Nanobody variants against chorismate mutase

A glutamate, the only acidic residue in this binding site, projects from a helix of a gammaproteobacterial chorismate mutase. Around it lie hydrophobic side chains, glutamines and a proline-rich loop. The binder is a 118-residue nanobody. All structures and binding outcomes here are computed predictions, with nothing measured.

Target sequence: MTSENPLLALRDKISALDEELLVLLAKRRALAIEVGQAKLLSHRPVRDIDRERALLDRLIHLGKAHHLDAHYITRLFQLIIEDSVLTQQALLQQHLNNTPPSFGTHCVSWAERLLFSSRGAPVCRTSF

Starting nanobody: QVQLVESGGGLVQAGGSLRLSCVVSGSISGYYSMGWYRQAPGKQRELVAAISRAGNTGYVDSVKGRFTISKDNAKKTVYLQMNSLKPEDTADYFCNLLIDAGGLKFVWGQGTQVTVSS

Structure prediction before any mutation:
């Protein structure tokens, strides 16, 4: 009828929360893939350093309202954001591996430009 | 062990319509999205439309308003309804599935040809 060990009950609660965290992280990664698909469709680059910094700054401010210090939020969300970027880069690499260059011309495809910054985009050159 | 089979391609006059189907066989646990790519002769294969597991859709600008991607989860089938077809839509159309199999991987069908005559 009653709980026999309050430590076991607390460990069960922590385990349930950990499962909820994993579900949220998986959902977040699935959304990162959806964002990557949208970037492929709109020819936008995967990395956007200014946007990533702005997101992290916002998360630090939100974390303060929940009594989470900036250092903890920074370390945690840097890992999460990098996972999203790596996931989107993996998606782009899969697309690139399955979209060979045009015949008779050696051009860096728009997908390959998404791996490089827009300022460093290669130029087309004629090949034999 | 996932296989994709496209159907519904063919010859159609400009302004006409076609509906492509792609049936997925095998286990699809852990998939993220289904999509349609196309490849015209001498051109790169391009992403045309995608639908996520949750049902969110996206389209390349050149087909927005003309093409509609949808899925039927019970039939493990993804569709591409293609309306107001133009000669530049002529291509081999490939269905794909994005899965997690030790990393992100595409699984491809063999394609179905769409030819739009002017």
């Amino acid at each position: 009828m009653t709980s026999e060990n309050p430590l076991l009950a607390l460990r069960d609660k922590i385990s349930a929360l950990d499962e909820e965290l994993l579900v949220l992280l998986a959902k977040r990664r699935a959304l990162a893939i959806e964002v990557g698909q949208a970037k492929l469709l709109s020819h936008r680059p995967v990395r956007d350093i200014d946007r990533e910094r702005a997101l992290l700054d916002r998360l630090i401010h939100l974390g303060k309202a929940h009594h989470l210090d900036a250092h903890y939020i920074t370390r945690l969300f840097q890992l999460i954001i990098e996972d999203s970027v790596l996931t989107q880069q993996a998606l782009l690499q899969q697309h690139l591996n399955n979209t060979p260059p045009s015949f008779g011309t050696h051009c860096v495809s728009w997908a390959e430009r998404l791996l490089f910054s827009s300022r460093g985009a290669p130029v087309c050159r004629t090949s034999f | 062990q996932v296989q994709l089979v496209e159907s519904g391609g063919g010859l159609v006059q400009a302004g006409g319509s076609l509906r492509l189907s792609c049936v997925v066989s095998g286990s699809i646990s852990g998939y993220y999205s289904m999509g349609w790519y196309r490849q015209a002769p001498g051109k790169q294969r391009e992403l045309v439309a995608a639908i996520s597991r949750a049902g969110n859709t996206g389209y390349v600008d050149s087909v927005k308003g003309r093409f509609t991607i949808s899925k039927d989860n019970a039939k493990k089938t993804v569709y591409l309804q293609m309306n107001s077809l133009k000669p530049e839509d002529t291509a081999d159309y490939f269905c794909n599935l994005l899965i997690d199999a030790g990393g992100l991987k595409f699984v491809w069908g063999q394609g179905t040809q769409v030819t739009v005559s002017s």

Numbering is sequential along each chain, without an antibody scheme. Initially, CDR1 and CDR2 face the helix bearing target E34, CDR3 lies against target L91 and Q94, and the framework reaches target H95 through P100. Each variant alters the nanobody and is compared with the best design so far. Changes carry forward only where stated.

1. N56→R changes a CDR2 asparagine that rests against target E34 and hydrogen-bonds to it. Once arginine is in the sequence, predicted affinity is higher. R56 forms a salt bridge with that glutamate, and pairing opposite charges probably offers more than the neutral amide does. The change is kept.

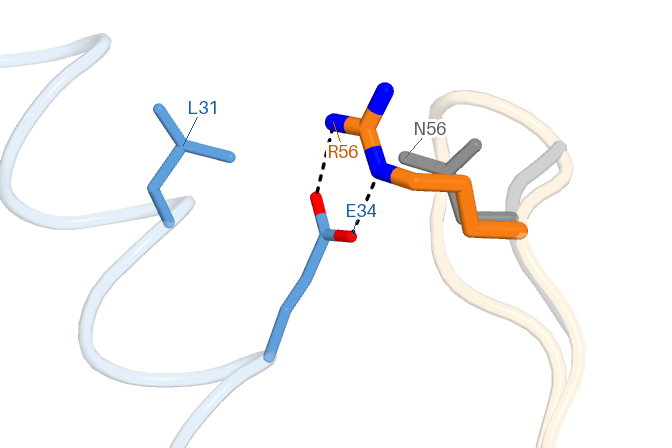
N56→R beside target L31 and E34, with the old side chain gray, the new one orange and target residues blue. Throughout, dashed lines are the polar contacts of just the one model drawn; the text counts only contacts that most of the models share.

2. Y32→F/S33→R/L98→E/F106→R spans CDR1 and CDR3. Y32 contacts target A30 and I33, S33 hydrogen-bonds to target Q37, and L98 and F106 meet target L91, with F106 also engaging target Q94. With these changes, predicted binding weakens sharply. The variant cannot be placed reliably on the target. Charges beside a hydrophobic leucine may be costly, but no single change can be blamed.

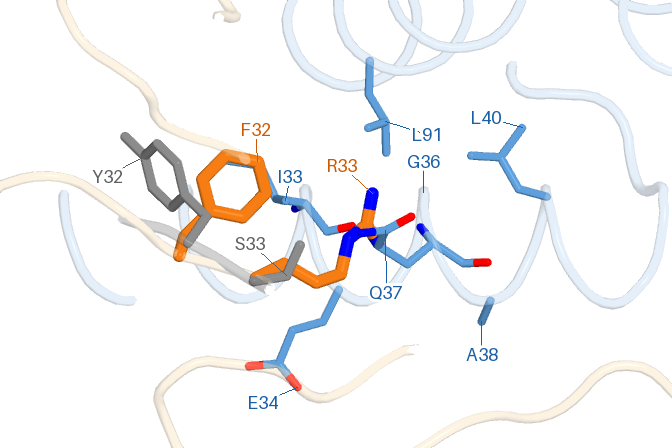
Y32→F/S33→R near target I33, E34 and Q37, with the variant laid onto the earlier pose.

3. Y32→P/S33→V/A50→G/A54→E alters the same CDR1 pair, facing target A30, I33 and Q37, plus CDR2 alanines that graze target Q37 and E34. The set appears to improve modelled binding. P32 meets target I33, V33 lies across target I33, E34 and Q37, and the backbone of binder M34 gains a hydrogen bond to target Q37. G50 and E54 add little contact, and binder L104 loses target I33 and L91. A closer CDR1 fit may outweigh that loss. All four changes are kept.

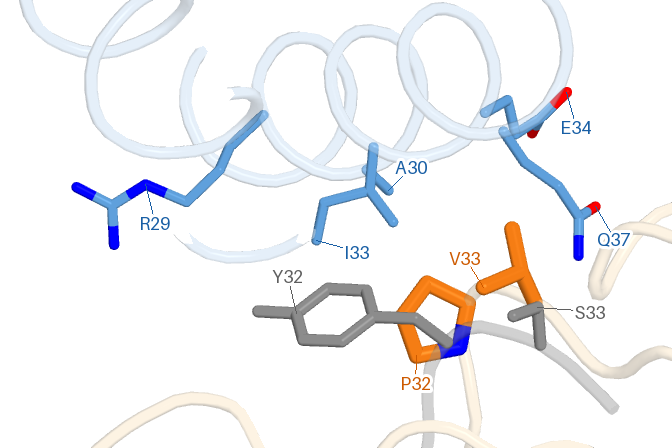
Y32→P/S33→V beside target A30, I33, E34 and Q37.

4. P32→Y/V33→S/G50→A/R56→N restores starting residues. P32 and V33 sit against target I33, G50 skims target Q37 and L41, and R56 pairs with target E34. Once these reversions are in, predicted affinity is much lower. S33 recovers its hydrogen bond to target Q37, but the binder M34 backbone bond and the salt bridge disappear. Only E54 now differs from the start, suggesting that it cannot sustain the earlier gains alone.

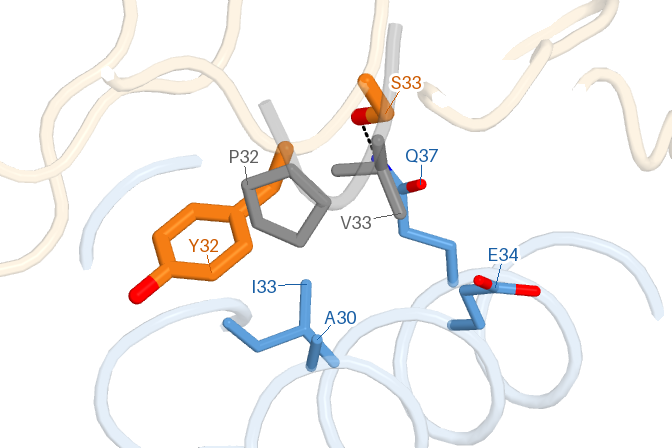
P32→Y/V33→S beside target A30, I33, E34 and Q37.

5. R53→K/L98→V/D100→S changes an arginine that brushes target A30, a leucine against target I33 and L91, and an aspartate without lasting contact. With this set, modelled binding weakens. The nanobody shifts: S100 hydrogen-bonds to target R29, V98 retains only target I33, and binder Y31 settles on target A26, K27 and A30. These contacts apparently fail to offset lost hydrogen bonds from binder M34 and Y37 to target Q37 and H95.

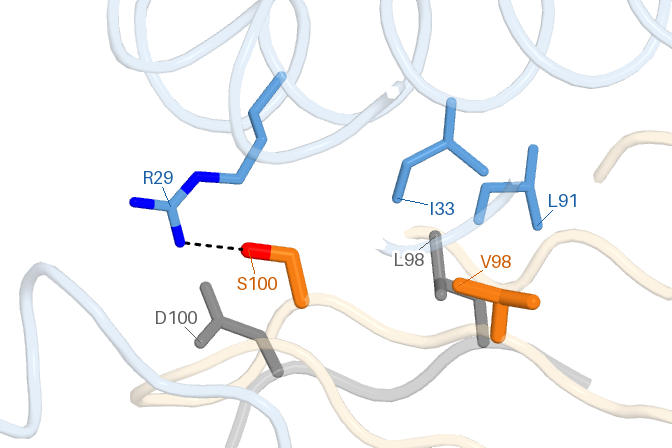
L98→V/D100→S near target R29, I33 and L91, with the old binder laid onto the new pose.

6. G30→N/L98→V/L104→I changes a glycine clear of the target, the leucine against target I33 and L91, and a leucine that touches target A90 and bonds through its backbone to target Q94. The combination appears to strengthen predicted binding. I104 keeps that bond and contacts target I33, T87, A90, L91 and Q94. V98 meets target L91, N30 stays clear, and binder F106 loses its backbone bond to target Q94. Isoleucine's branching may suit this largely nonpolar patch, though its effect is not isolated. All three changes are kept.

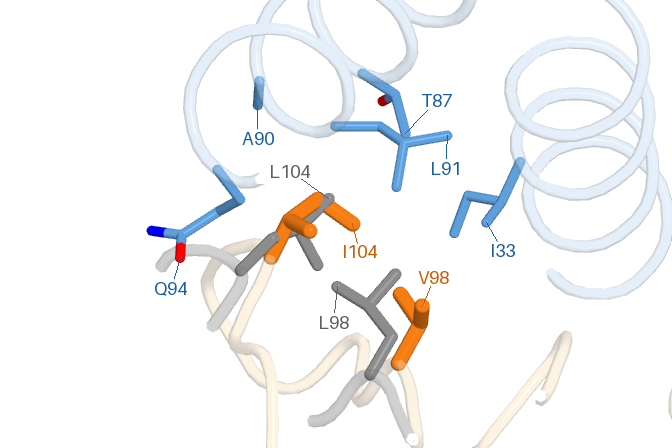
L104→I/L98→V among target I33, T87, A90, L91 and Q94.

7. S29→L/P32→Y/V33→S/R56→N changes a serine away from the interface, the CDR1 pair covering target A30, I33, E34 and Q37, and the arginine paired with target E34. Once they are in place, computed affinity is far lower. L29 finds no partner. S33 and N56 form hydrogen bonds, but the salt bridge and the binder M34 backbone bond to target Q37 vanish. As in variant 4, those losses probably matter.

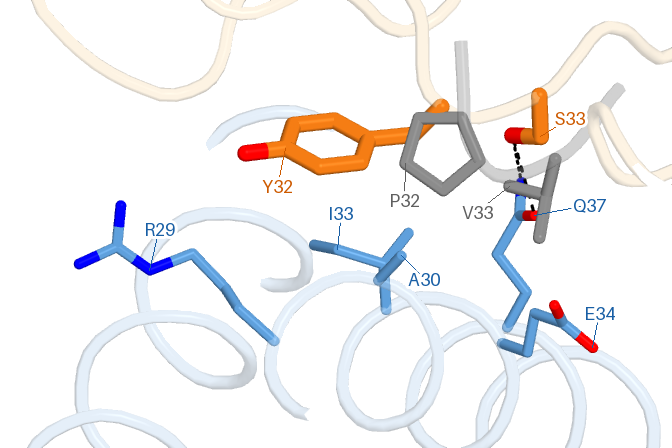
P32→Y/V33→S near target R29, A30, I33, E34 and Q37.

8. Y59→V shortens a CDR2 residue that only grazes target L41. With valine, predicted binding holds about steady. V59 is just as peripheral, suggesting that the aromatic ring contributes little here. Y59 stays.

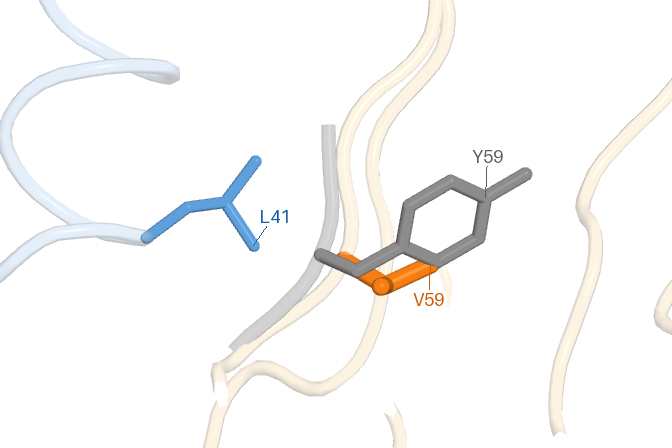
Y59→V beside target L41.

9. S52→N/R56→Y/G58→L/Y59→Q remodels CDR2, where S52 and R56 engage target E34, and G58 and Y59 skim target L41. This appears to impair modelled binding severely. N52 hydrogen-bonds to target E34, binder R53 takes up a salt bridge with it, and L58 meets target A38 and L41. Y56 and Q59 make no lasting contact. A salt bridge from elsewhere may not substitute for that of R56, although the other changes could contribute.

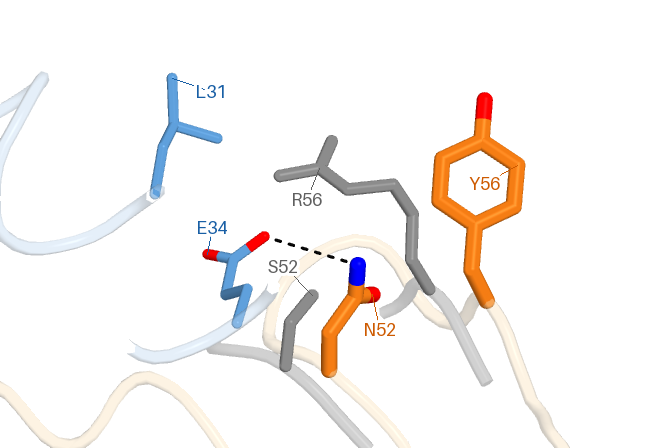
S52→N/R56→Y beside target L31 and E34.

10. G35→N adds a side chain where CDR1 lightly touches target Q37. Once asparagine is present, predicted affinity is lower. N35 hydrogen-bonds to that glutamine, but the binder M34 backbone bond to it is lost, as is binder V60's contact with target L41. Glycine may simply leave more room for the surfaces to settle together.

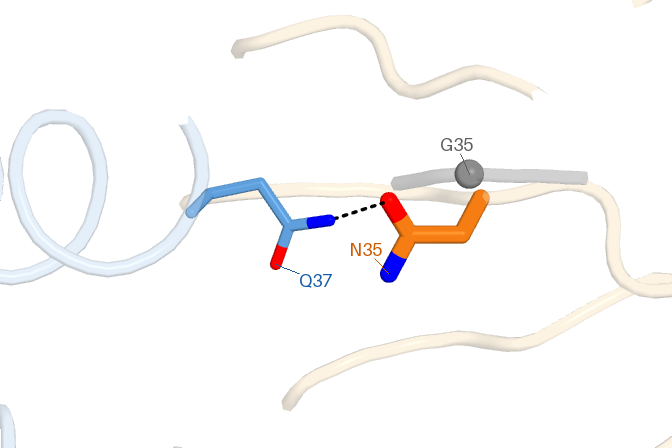
G35→N beside target Q37.

11. G35→A/R56→Q/F106→L changes the glycine near target Q37, the arginine paired with target E34, and a phenylalanine against target L91, Q94 and H95. With these changes, computed binding weakens greatly. A35 adds little, Q56 lets go of the target, and L106 touches target Q94 and N98 but misses L91 and H95. Losing the charge pair and the ring's coverage probably both count.

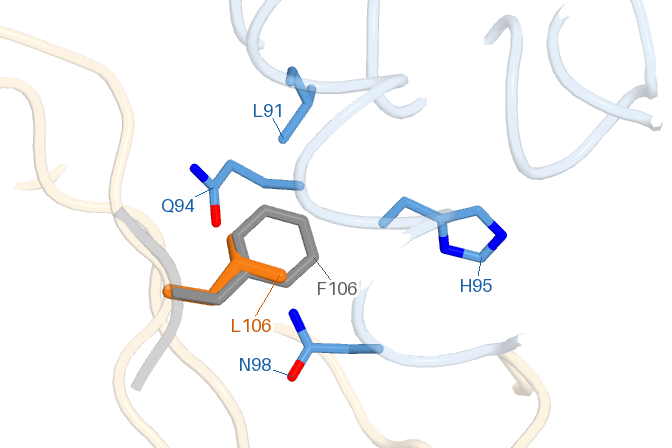
F106→L among target L91, Q94, H95 and N98.

12. G50→Y/I51→F/G58→Y/Y59→N changes CDR2 residues in faint contact with target Q37 or L41. The set appears to impair predicted binding markedly. Y50 meets target E34 and Q37, and Y58 meets target L41, but the nanobody shifts. Binder D100 gains a salt bridge to target R29, while binder M34 and Y37 lose their bonds to target Q37 and H95. Rings in place of glycines may crowd the interface.

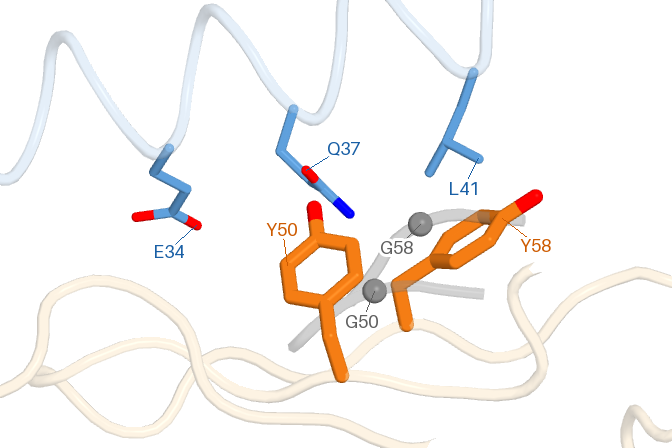
G50→Y/G58→Y beside target E34, Q37 and L41.

13. G35→T/R56→Y/D100→R/F106→L changes residues facing target Q37, E34, I33 and the L91 patch, respectively. Once all are introduced, predicted affinity is much lower. No dependable binding arrangement emerges, so new contacts cannot be read. R100 could repel target R29, but the variant also gives up R56 and F106.

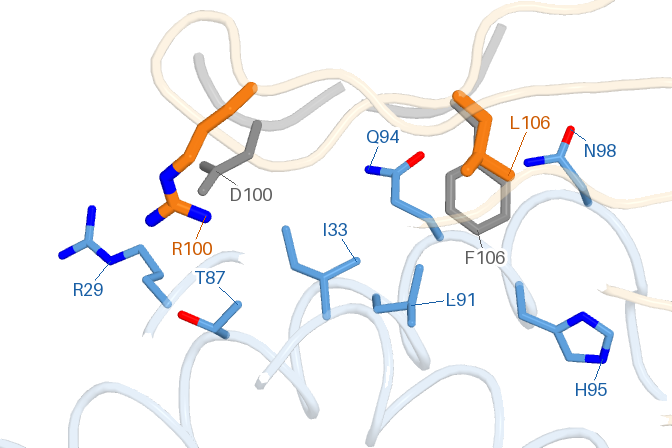
F106→L/D100→R near target R29, I33, L91, Q94 and H95.

14. V33→I/G35→H/E54→R changes the valine against target E34 and Q37, the glycine near target Q37, and a glutamate close to the like charge of target E34. With this set, modelled binding weakens. The new isoleucine also reaches target I33, H35 hydrogen-bonds to target Q37, and R54 removes the like-charge pairing without forming a salt bridge. Binder P32 loses target A30, and binder Q44 loses target T99. Added bulk may disturb the fit, though the contacts give no clear cause.

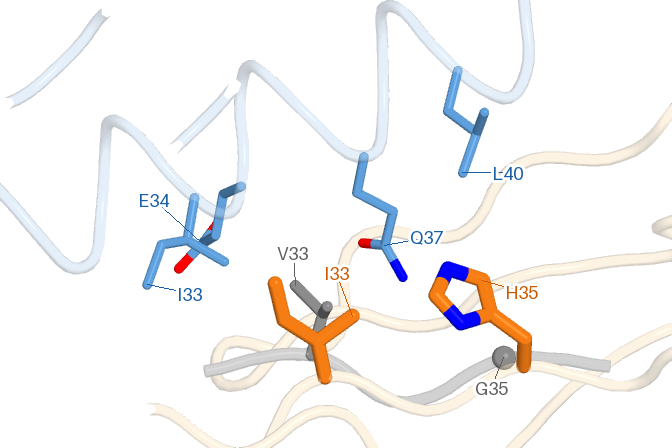
V33→I/G35→H beside target I33, E34, Q37 and L40.

15. F106→N replaces the CDR3 ring lying on target L91, Q94 and H95. This change appears to impair predicted binding severely. N106 only brushes target Q94, and binder Y37 and Q44 lose their hydrogen bonds to target H95 and T99. A new salt bridge from binder D100 to target R29 does not compensate. The broad ring probably both covers this patch and steadies the neighboring framework contacts.

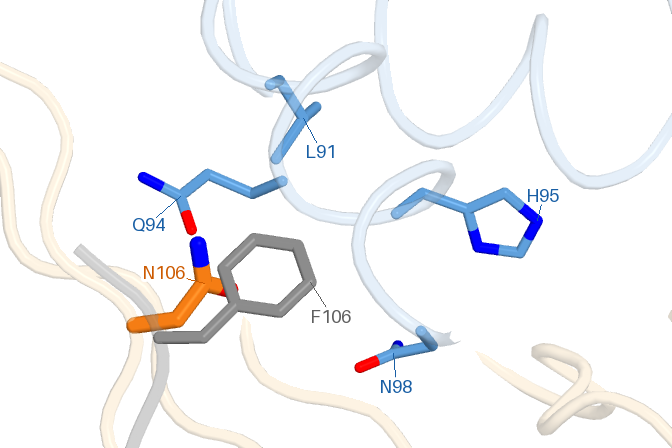
F106→N among target L91, Q94, H95 and N98.

16. I51→L/E54→T/R56→T/I104→R changes an isoleucine skimming target Q37, the charged residues near target E34, and the isoleucine in the patch around target A90. Once these are in, computed affinity is far lower. The nanobody moves, and both threonines merely graze target E34. R104 leaves the patch and forms a backbone hydrogen bond with target V108. Its charge probably suits the nonpolar surface poorly, though losing R56 may matter as much.

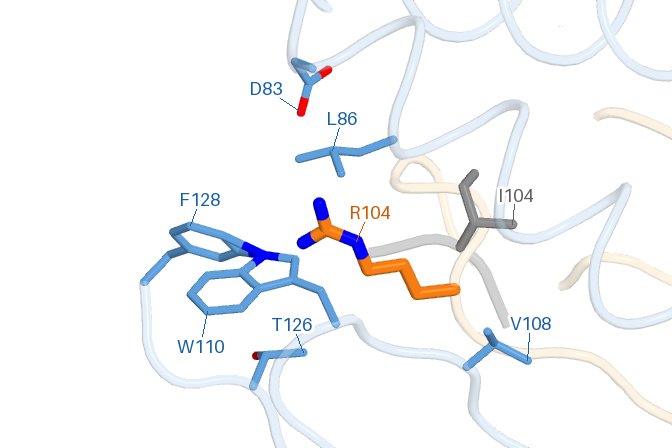
I104→R near target D83, L86, V108 and W110, with the old binder laid onto the new pose.

17. G35→S/R56→K/Y59→F/D100→E makes conservative changes at residues facing target Q37, E34, L41 and I33, respectively. With them, predicted binding weakens substantially. S35 and F59 remain marginal, and E100 forms a salt bridge with target R29. K56, despite its charge, does not hold target E34, and binder Q44 loses target T99. Arginine's reach and broad guanidinium group may matter, although the lysine is not tested alone.

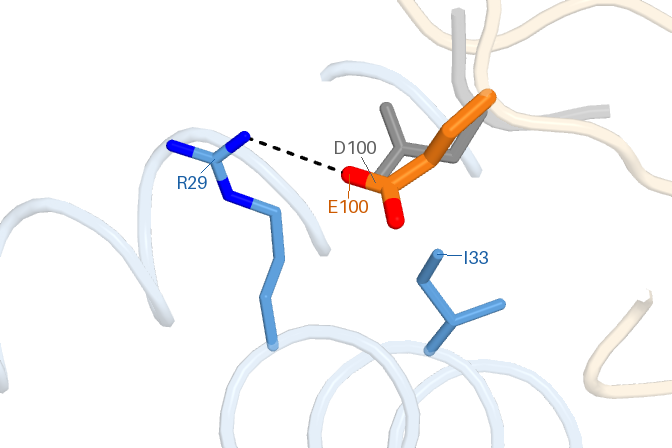
D100→E beside target R29 and I33.

18. V33→M/R56→T/I104→G/F106→L changes the valine and arginine against target E34 and the CDR3 pair covering target L91 and Q94. This appears to impair modelled binding heavily. The position of the nanobody becomes uncertain. Removing the salt bridge while stripping hydrophobic surface from CDR3 plausibly leaves too little to anchor it.

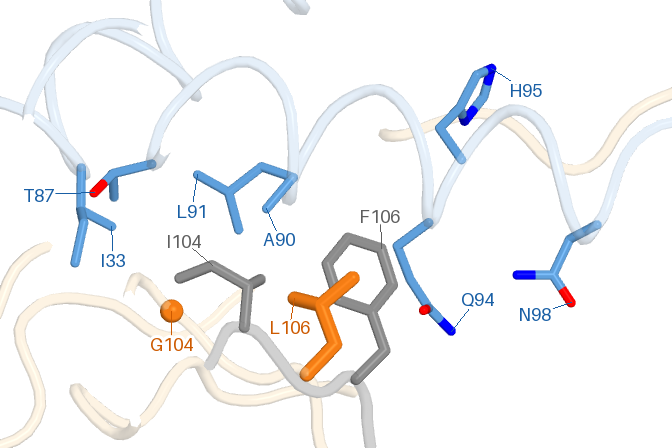
I104→G/F106→L among target I33, T87, A90, L91, Q94 and H95.

Variant 6 is the best design overall, with a confidently modelled interface and predicted binding far better than at the start. It carries G30→N/Y32→P/S33→V/A50→G/A54→E/N56→R/L98→V/L104→I.

Final nanobody: QVQLVESGGGLVQAGGSLRLSCVVSGSISNYPVMGWYRQAPGKQRELVAGISREGRTGYVDSVKGRFTISKDNAKKTVYLQMNSLKPEDTADYFCNLVIDAGGIKFVWGQGTQVTVSS

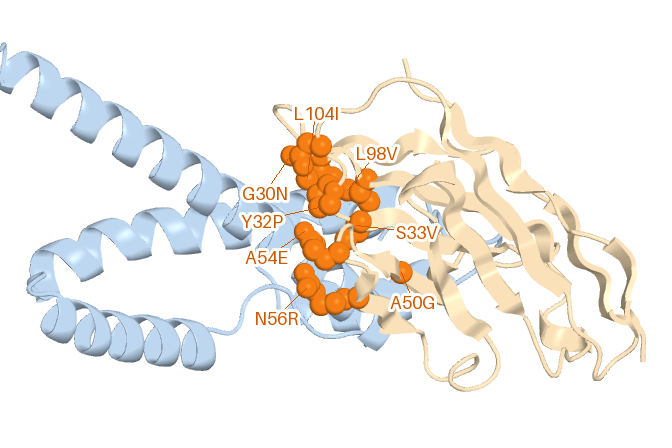
The final complex, with the target pale blue, the binder pale orange and side chains that differ from the start as orange spheres.

The predictions favor a binder that holds both helical faces of this site. Target E34 is best met by arginine at binder position 56, and the patch at target L91, Q94 and H95 by phenylalanine at 106. Single changes support both preferences. Evidence from combined changes favors compact P32 and V33 against the target helix from A30 to Q37, with the binder M34 backbone bonding to target Q37. It also favors branched hydrophobic residues at binder 98 and 104, around target L91. In the framework, Y37, Q44 and W108 supply hydrogen bonds to target H95, T99 and N98, though none is varied directly.

The predictions favor keeping glycine at binder 35 and, less certainly, avoiding bulk at 50 and 58 and charge at 98 and 104. Position 59 tolerates valine. Small or polar replacements for F106 are disfavored, as are new hydrogen bonds or salt bridges gained at the expense of the contacts that already seat the nanobody.